Student: This site mixes exposed hydrophobic side chains with charges of both signs. How does a binder cover the greasy parts without leaving a charge buried and unpaired? The target is a bulb-type lectin domain-containing protein from Streptomyces, and the binder is a nanobody, numbered sequentially along its chain.

Target: MANAEFPAGTRIVRNQALTNGRGDSSLRLQEDGNFVLYQEDKPTWQAENVYPNGREALFAYDGNLVVFDEDQSVIWESGTGSPDNRGSVLALQDDHNLVIYNRDGRPIWATGTNT

Starting nanobody: QVQLQESGGGLVQAGGSLRLSCAASERLDDDYAMGWFRQGPGKEREFAAAIVLSDGRTYYADSVKGRFTISRDNDKNTVYLQMNSLKPDDTAVYYCAAALNWDYIAVRNDRLYYYWGQGTQVTVSS

Predicted starting complex, target first:
């Protein structure tokens, strides 16, 4: 099974998605402004309080996953931003979980959507 | 733990200039950005300027473009804000901050900075 890993600096704009290695899960910033994780055609998770204002998402260099509105203000974050989390990766897994791993390979945040 | 110390604030007449300095207690590596934020009387804190330490890229709020210049001293752990053509609306406490965020959108967001100075007052009289 192949996970898809995304480095710091990865960004998602409206109508873009990241996909897992199998191609059956996606993390999408939707045209309606929501930030949603899908397994096939079914939503399994959404970033709280992003709809309808999400404009851009960034996996930042300090290990934070962040969503910005049209005014470029932060409206949601995974909360994993720290000097200690430099070198983290964002993984969209073939078990359908979305996970941030630190540079030591330890999970520091997840959606918990594994199946 | 990195500590940031601002200096150079004061009282200045409209149209005048000031130069703020921000000294870090230890050298920050090139993965950092440093920024200046300001909070005027009765206002929320707002972005003014930022510089990326690796390549010297700079970013400015629209309200200060052309009047403020951020720079760094490569031999010291110091960042400067040169403020020219000062207006009464520039009256604020100016804070220096640092974080590991190179991205143009991230550097504007005070929520994404971990290290902060105590602030230095700039007062622009008419």

Tutor: We can compare each candidate with the parent, the best design so far. All structures and binding effects here are computed, not measured, and may be mistaken.

Student: What about N101Y with L112T, both in the nanobody's CDR3? N101 grazes the target's A60, Y61 and D62, while L112 rests on its F68 and V74.

Tutor: Computed binding goes down sharply, and no reliable pose emerges. Threonine may cover that hydrophobic patch poorly, or tyrosine may crowd its neighbours; the pair cannot separate these effects.

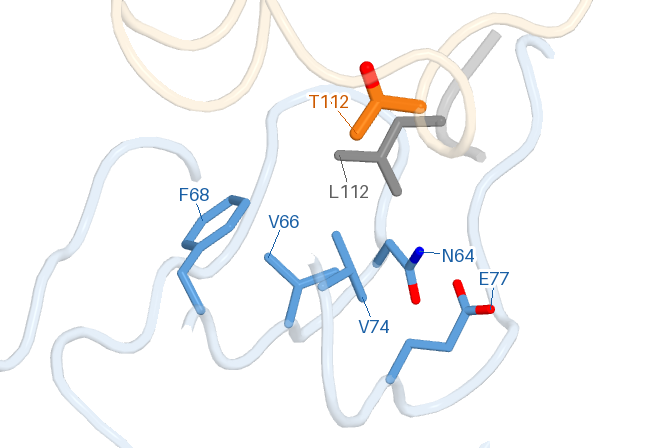
L112T beside the target's V66, F68 and V74, with the old side chain gray, the new one orange and target residues blue. The close-ups each come from a single predicted structure, whose polar contacts are dashed; some don't hold up in repeat predictions, and the text doesn't count them.

Student: N109 in CDR3 hydrogen-bonds to the target backbone at Q72 and V74 and leans on V74. How does N109G fare?

Tutor: It is predicted to bind much more weakly. Glycine makes no lasting contact, probably because it lacks the amide that can pair with exposed backbone groups. It may also loosen the loop.

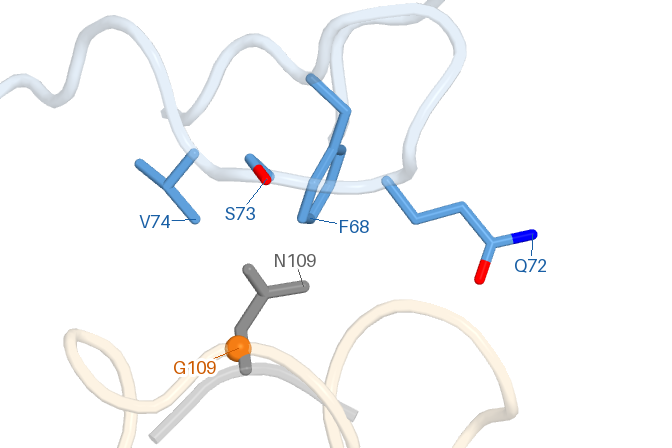
N109G with the target's Q72, S73 and V74.

Student: And L100E? This CDR3 leucine lies against the target's D62, P83 and R86.

Tutor: The modelled interaction gets far weaker, with no dependable pose. Glutamate could in principle pair with R86, but it likely suffers from being near D62 and replacing a nonpolar surface.

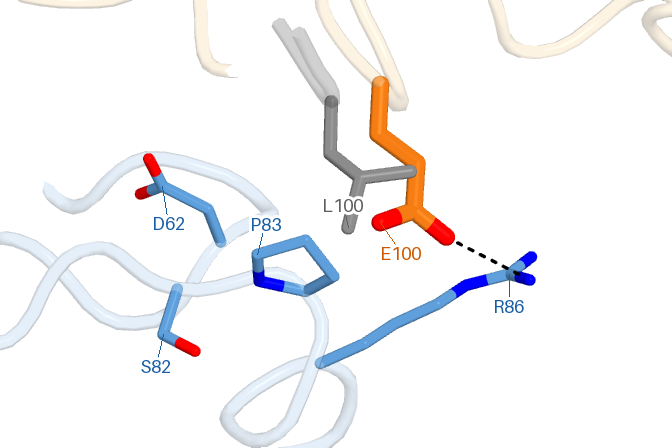
L100E among the target's D62, P83 and R86.

Student: What does L112W do to the leucine's contact with target F68 and V74?

Tutor: It is predicted to be very harmful. Tryptophan keeps V74 but loses F68, and the binder's N109 loses its hydrogen bonds and packing. The large ring seems to displace the neighbouring loop.

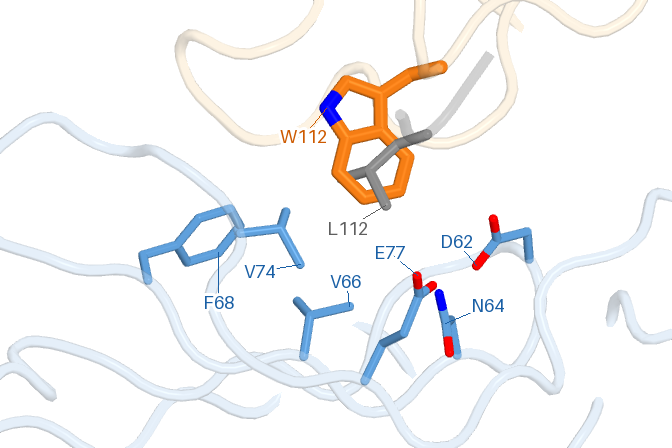
L112W near the target's V66, F68 and V74.

Student: Take I105L with Y114K, both in CDR3. I105 touches target F68 and Q72; Y114 hydrogen-bonds to target D62 and covers D62, S82 and P83.

Tutor: Computed binding falls steeply, and the pose is uncertain. Lysine offers D62 an opposite charge but no flat ring to lay against proline. That may be the cost, though both mutations are suspects.

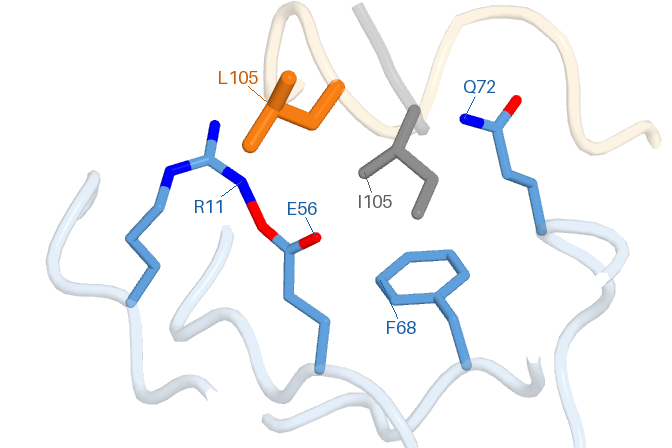
I105L overlaid on the parent's pose, near the target's F68 and Q72.

Student: R108 in CDR3 only brushes the target's Q72. What happens with R108N?

Tutor: The candidate is predicted to bind far more weakly. Asparagine brushes Q72 too, so the contacts don't explain the loss.

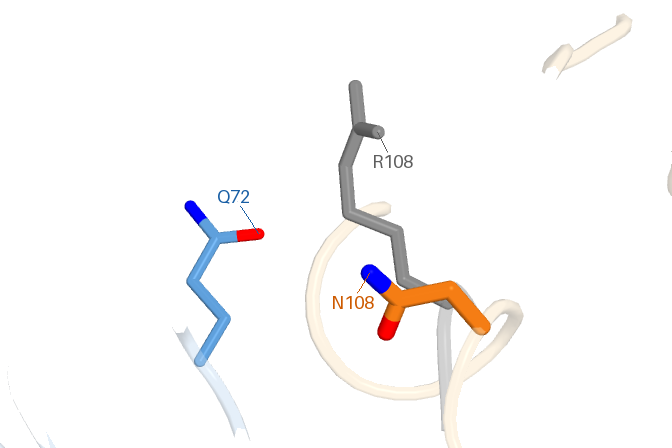
R108N beside the target's Q72.

Student: How about A99I with Y114H? A99 in CDR3 has no lasting target contact, and Y114 sits on D62, S82 and P83, hydrogen-bonded to D62.

Tutor: The modelled interaction gets stronger, and this becomes the parent. Histidine preserves the tyrosine's contacts, while I99 stays off the target. The binder's R108 now packs against Q72 and hydrogen-bonds to the backbone of D71 and Q72. Perhaps the loop settles differently, but neither mutation can be credited alone.

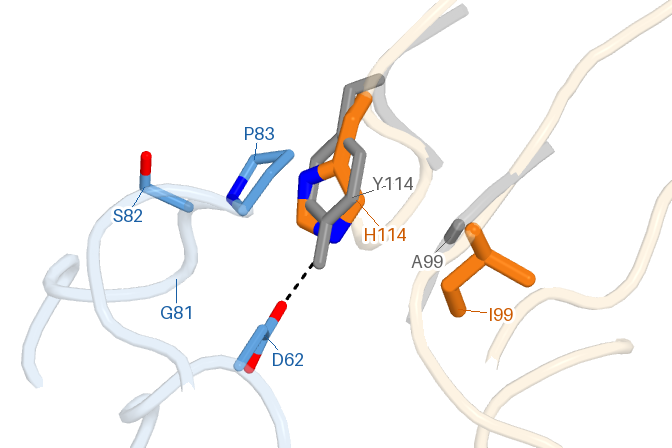
Y114H and A99I, with the target's D62, S82 and P83.

Student: What about I105L by itself, where isoleucine meets the target's F68 and Q72?

Tutor: It is predicted to be harmless but no improvement, so I105 stays. Leucine keeps those contacts and reaches E56, and the binder's D103 packs on target L58, but R108 lets go of D71 and Q72. This tolerance points to Y114K in the earlier pair, although the parent has since changed.

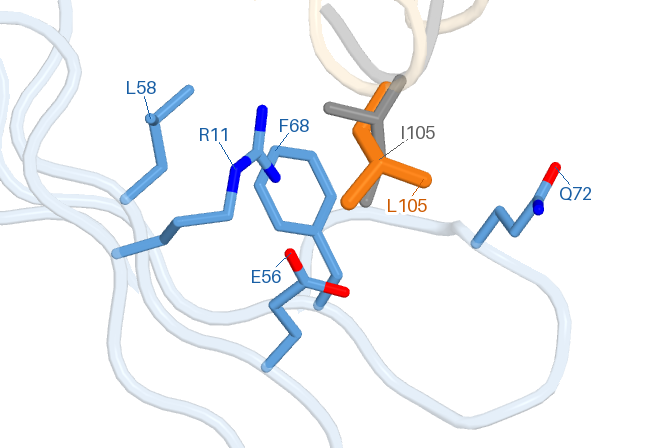
I105L among the target's E56, F68 and Q72.

Student: Suppose I105R replaces that same contact with F68 and Q72, together with Y115L. Y115 in CDR3 rests on target P83.

Tutor: Computed binding drops a long way. R105 forms a salt bridge with E56, but leaves F68 and sits near the target's positive R11. The binder's D103 loses its salt bridge to R11, R108 loses its backbone bonds, and L115 leaves P83. The new ion pair apparently cannot repay all this, and either mutation may contribute.

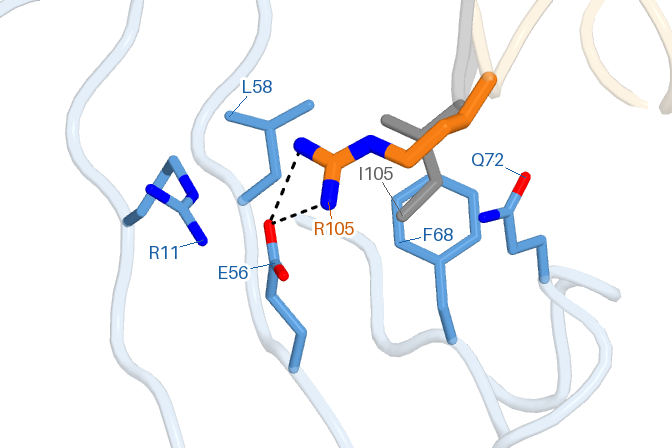
I105R with the target's R11, E56, F68 and Q72.

Student: Does L100R suit the place where leucine touches target D62, P83 and R86?

Tutor: It is predicted to be very harmful, and no convincing pose is found. Arginine could complement D62 but would approach R86. With opposite charges flanking this position, either sign plausibly meets repulsion.

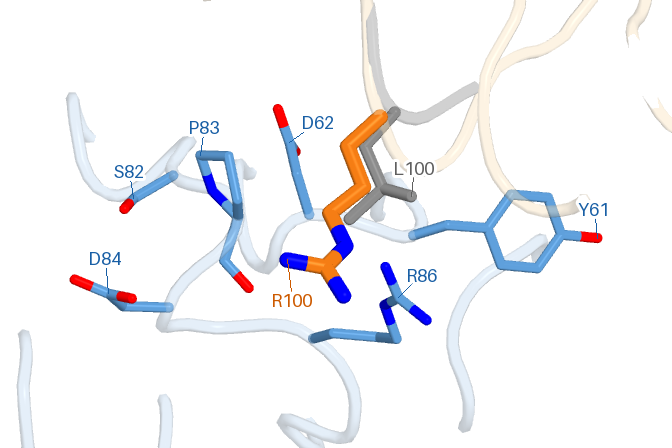
L100R overlaid on the parent's pose, with the target's D62, P83 and R86.

Student: Consider D29N with L112I. D29 in CDR1 forms a salt bridge with target R86, and L112 in this parent touches V66, F68 and V74.

Tutor: The modelled interaction becomes much weaker, without a trustworthy pose. These look like gentle mutations, yet asparagine removes a charge and isoleucine moves a branch toward the backbone. Either could be responsible.

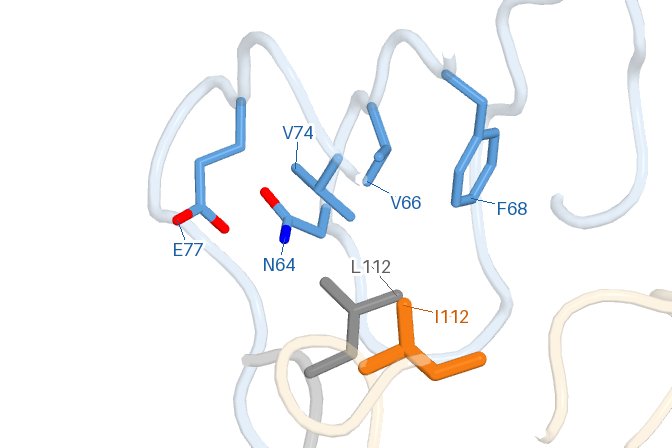
L112I beside the target's V66, F68 and V74.

Student: And L100Y, again replacing the leucine against D62, P83 and R86?

Tutor: Computed binding goes down heavily. Tyrosine keeps those contacts and adds target Y61, but the binder's D29 and D31 lose their salt bridges to R86, and R108 loses its hydrogen bond to Q72. The ring probably disturbs the arrangement around R86, so size seems to matter here as well as charge.

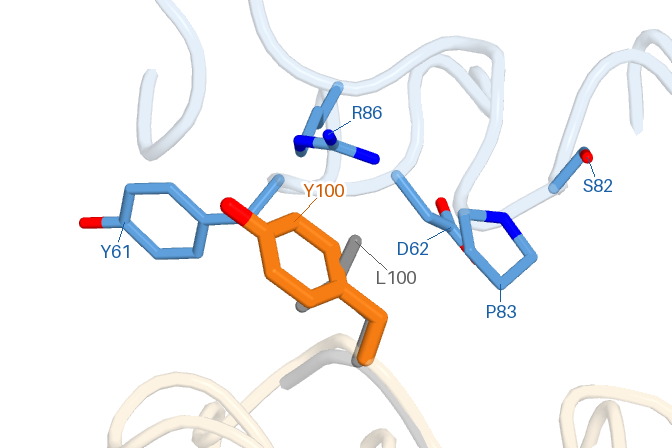
L100Y among the target's Y61, D62, P83 and R86.

Student: R111 in CDR3 packs on target V74, hydrogen-bonds to its backbone and pairs with E77. What comes of R111G?

Tutor: It is predicted to bind far more weakly, with no settled pose. Arginine supplies both a long stem for packing and a charged tip, and losing them is the likely cause.

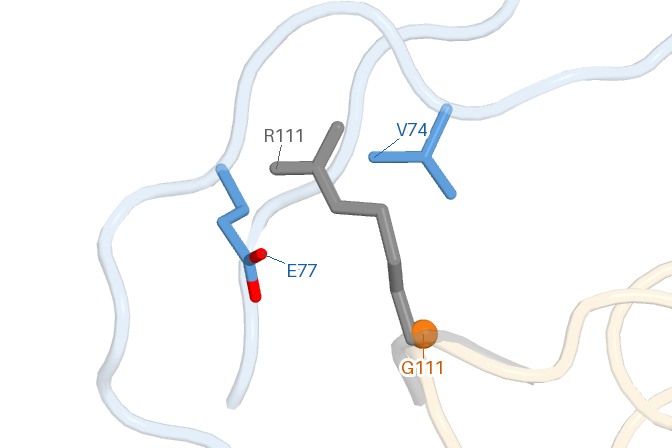
R111G overlaid on the parent's pose, by the target's V74 and E77.

Student: What if R111Y replaces that arginine on V74 and E77, along with Y104L? Y104 in CDR3 just skims target Q72.

Tutor: The modelled interaction weakens greatly, and the placement is unreliable. Tyrosine has bulk but cannot form a salt bridge with E77. That fits the glycine result, though Y104L may also contribute.

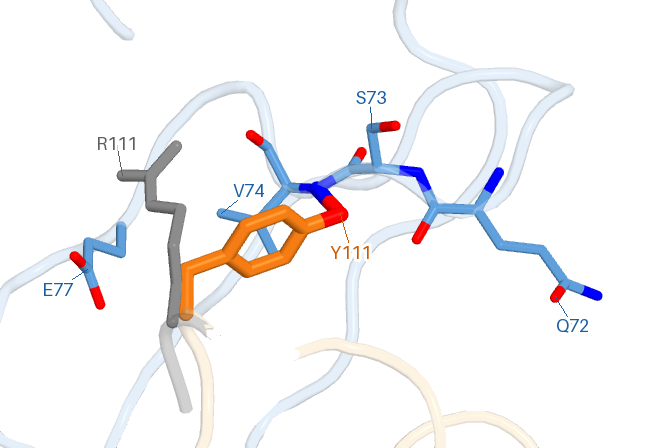
R111Y near the target's Q72, V74 and E77.

Student: A106 in CDR3 makes no persistent contact with the target. How does A106V do?

Tutor: It is predicted to bind more tightly and is carried forward as the parent. Valine lightly touches the target's L58 and F68. It may fill a little space beside these hydrophobic residues or steady the loop; such faint contacts leave the reason open.

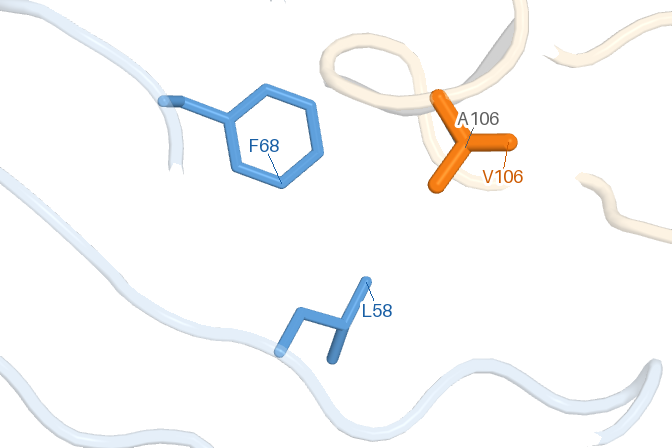
A106V with the target's L58 and F68.

Student: D31 in CDR1 makes a salt bridge with target R86. What about D31W?

Tutor: Computed binding is much lower. Tryptophan packs on target Y61 instead. Elsewhere, L100 gains contact with P83 and D103 with L58, while L112 loses V66. The added packing seemingly cannot replace the charge pairing with R86.

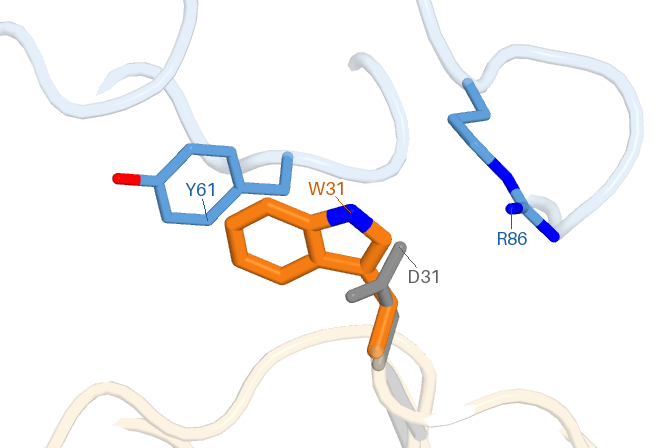
D31W near the target's Y61 and R86.

Student: And N101S, where the asparagine now grazes target A60 and Y61?

Tutor: Computed binding is essentially unchanged, so the parent stays. Serine has no regular target contact, and the binder's H114 picks up G81. The asparagine's light touch probably contributes little.

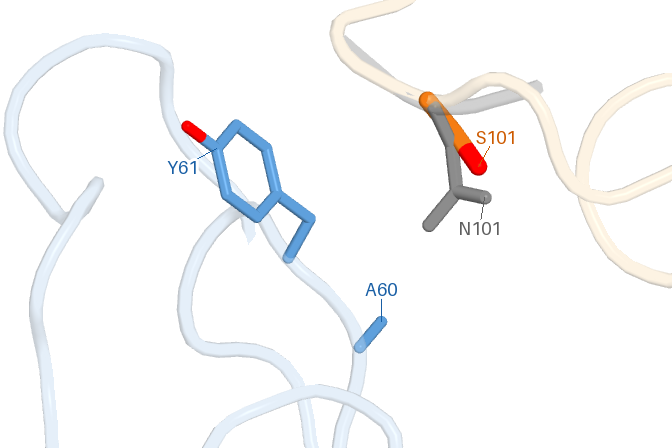
N101S beside the target's A60 and Y61.

Student: Which design comes out best overall?

Tutor: The one carrying A99I, Y114H and A106V. It is predicted to bind much more tightly than the starting nanobody, with a confidently modelled interface.

Its sequence is: QVQLQESGGGLVQAGGSLRLSCAASERLDDDYAMGWFRQGPGKEREFAAAIVLSDGRTYYADSVKGRFTISRDNDKNTVYLQMNSLKPDDTAVYYCAAILNWDYIVVRNDRLYHYWGQGTQVTVSS

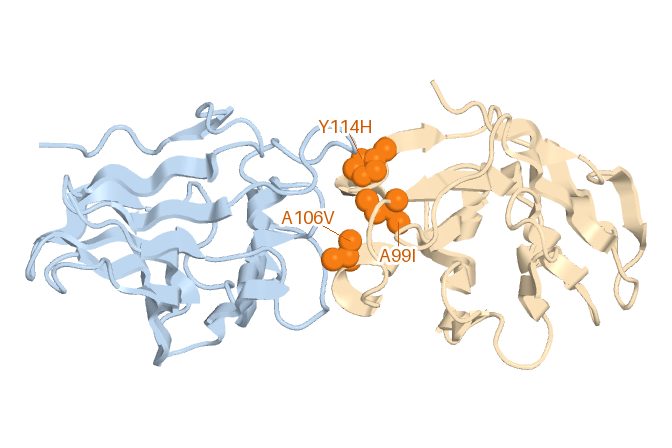
The final complex, with the target pale blue, the binder pale orange and side chains that differ from the start as orange spheres.

Student: So what does this target want from a binder?

Tutor: The predictions favor moderately sized aliphatic side chains on the target's L58, V66, F68 and V74 patch: leucine at binder position 112, isoleucine or leucine at 105, and valine at 106. They also favor leucine at 100, between target D62 and R86, and a hydrogen-bonding ring at 114 against D62 and P83, with histidine accompanying I99 in the best design. The binder's W102 and Y115 cover Y61 and P83, though neither is tested alone.

Around this packing, the predictions favor matched polar partners: binder D29 and D31 for target R86, D103 for R11, R111 for E77, and R108 and N109 for the backbone from D71 to V74. They disfavor a charge at 100, bulky rings at 100 or 112, shortening 108, 109 or 111, and trading the salt bridge at 31 for aromatic packing.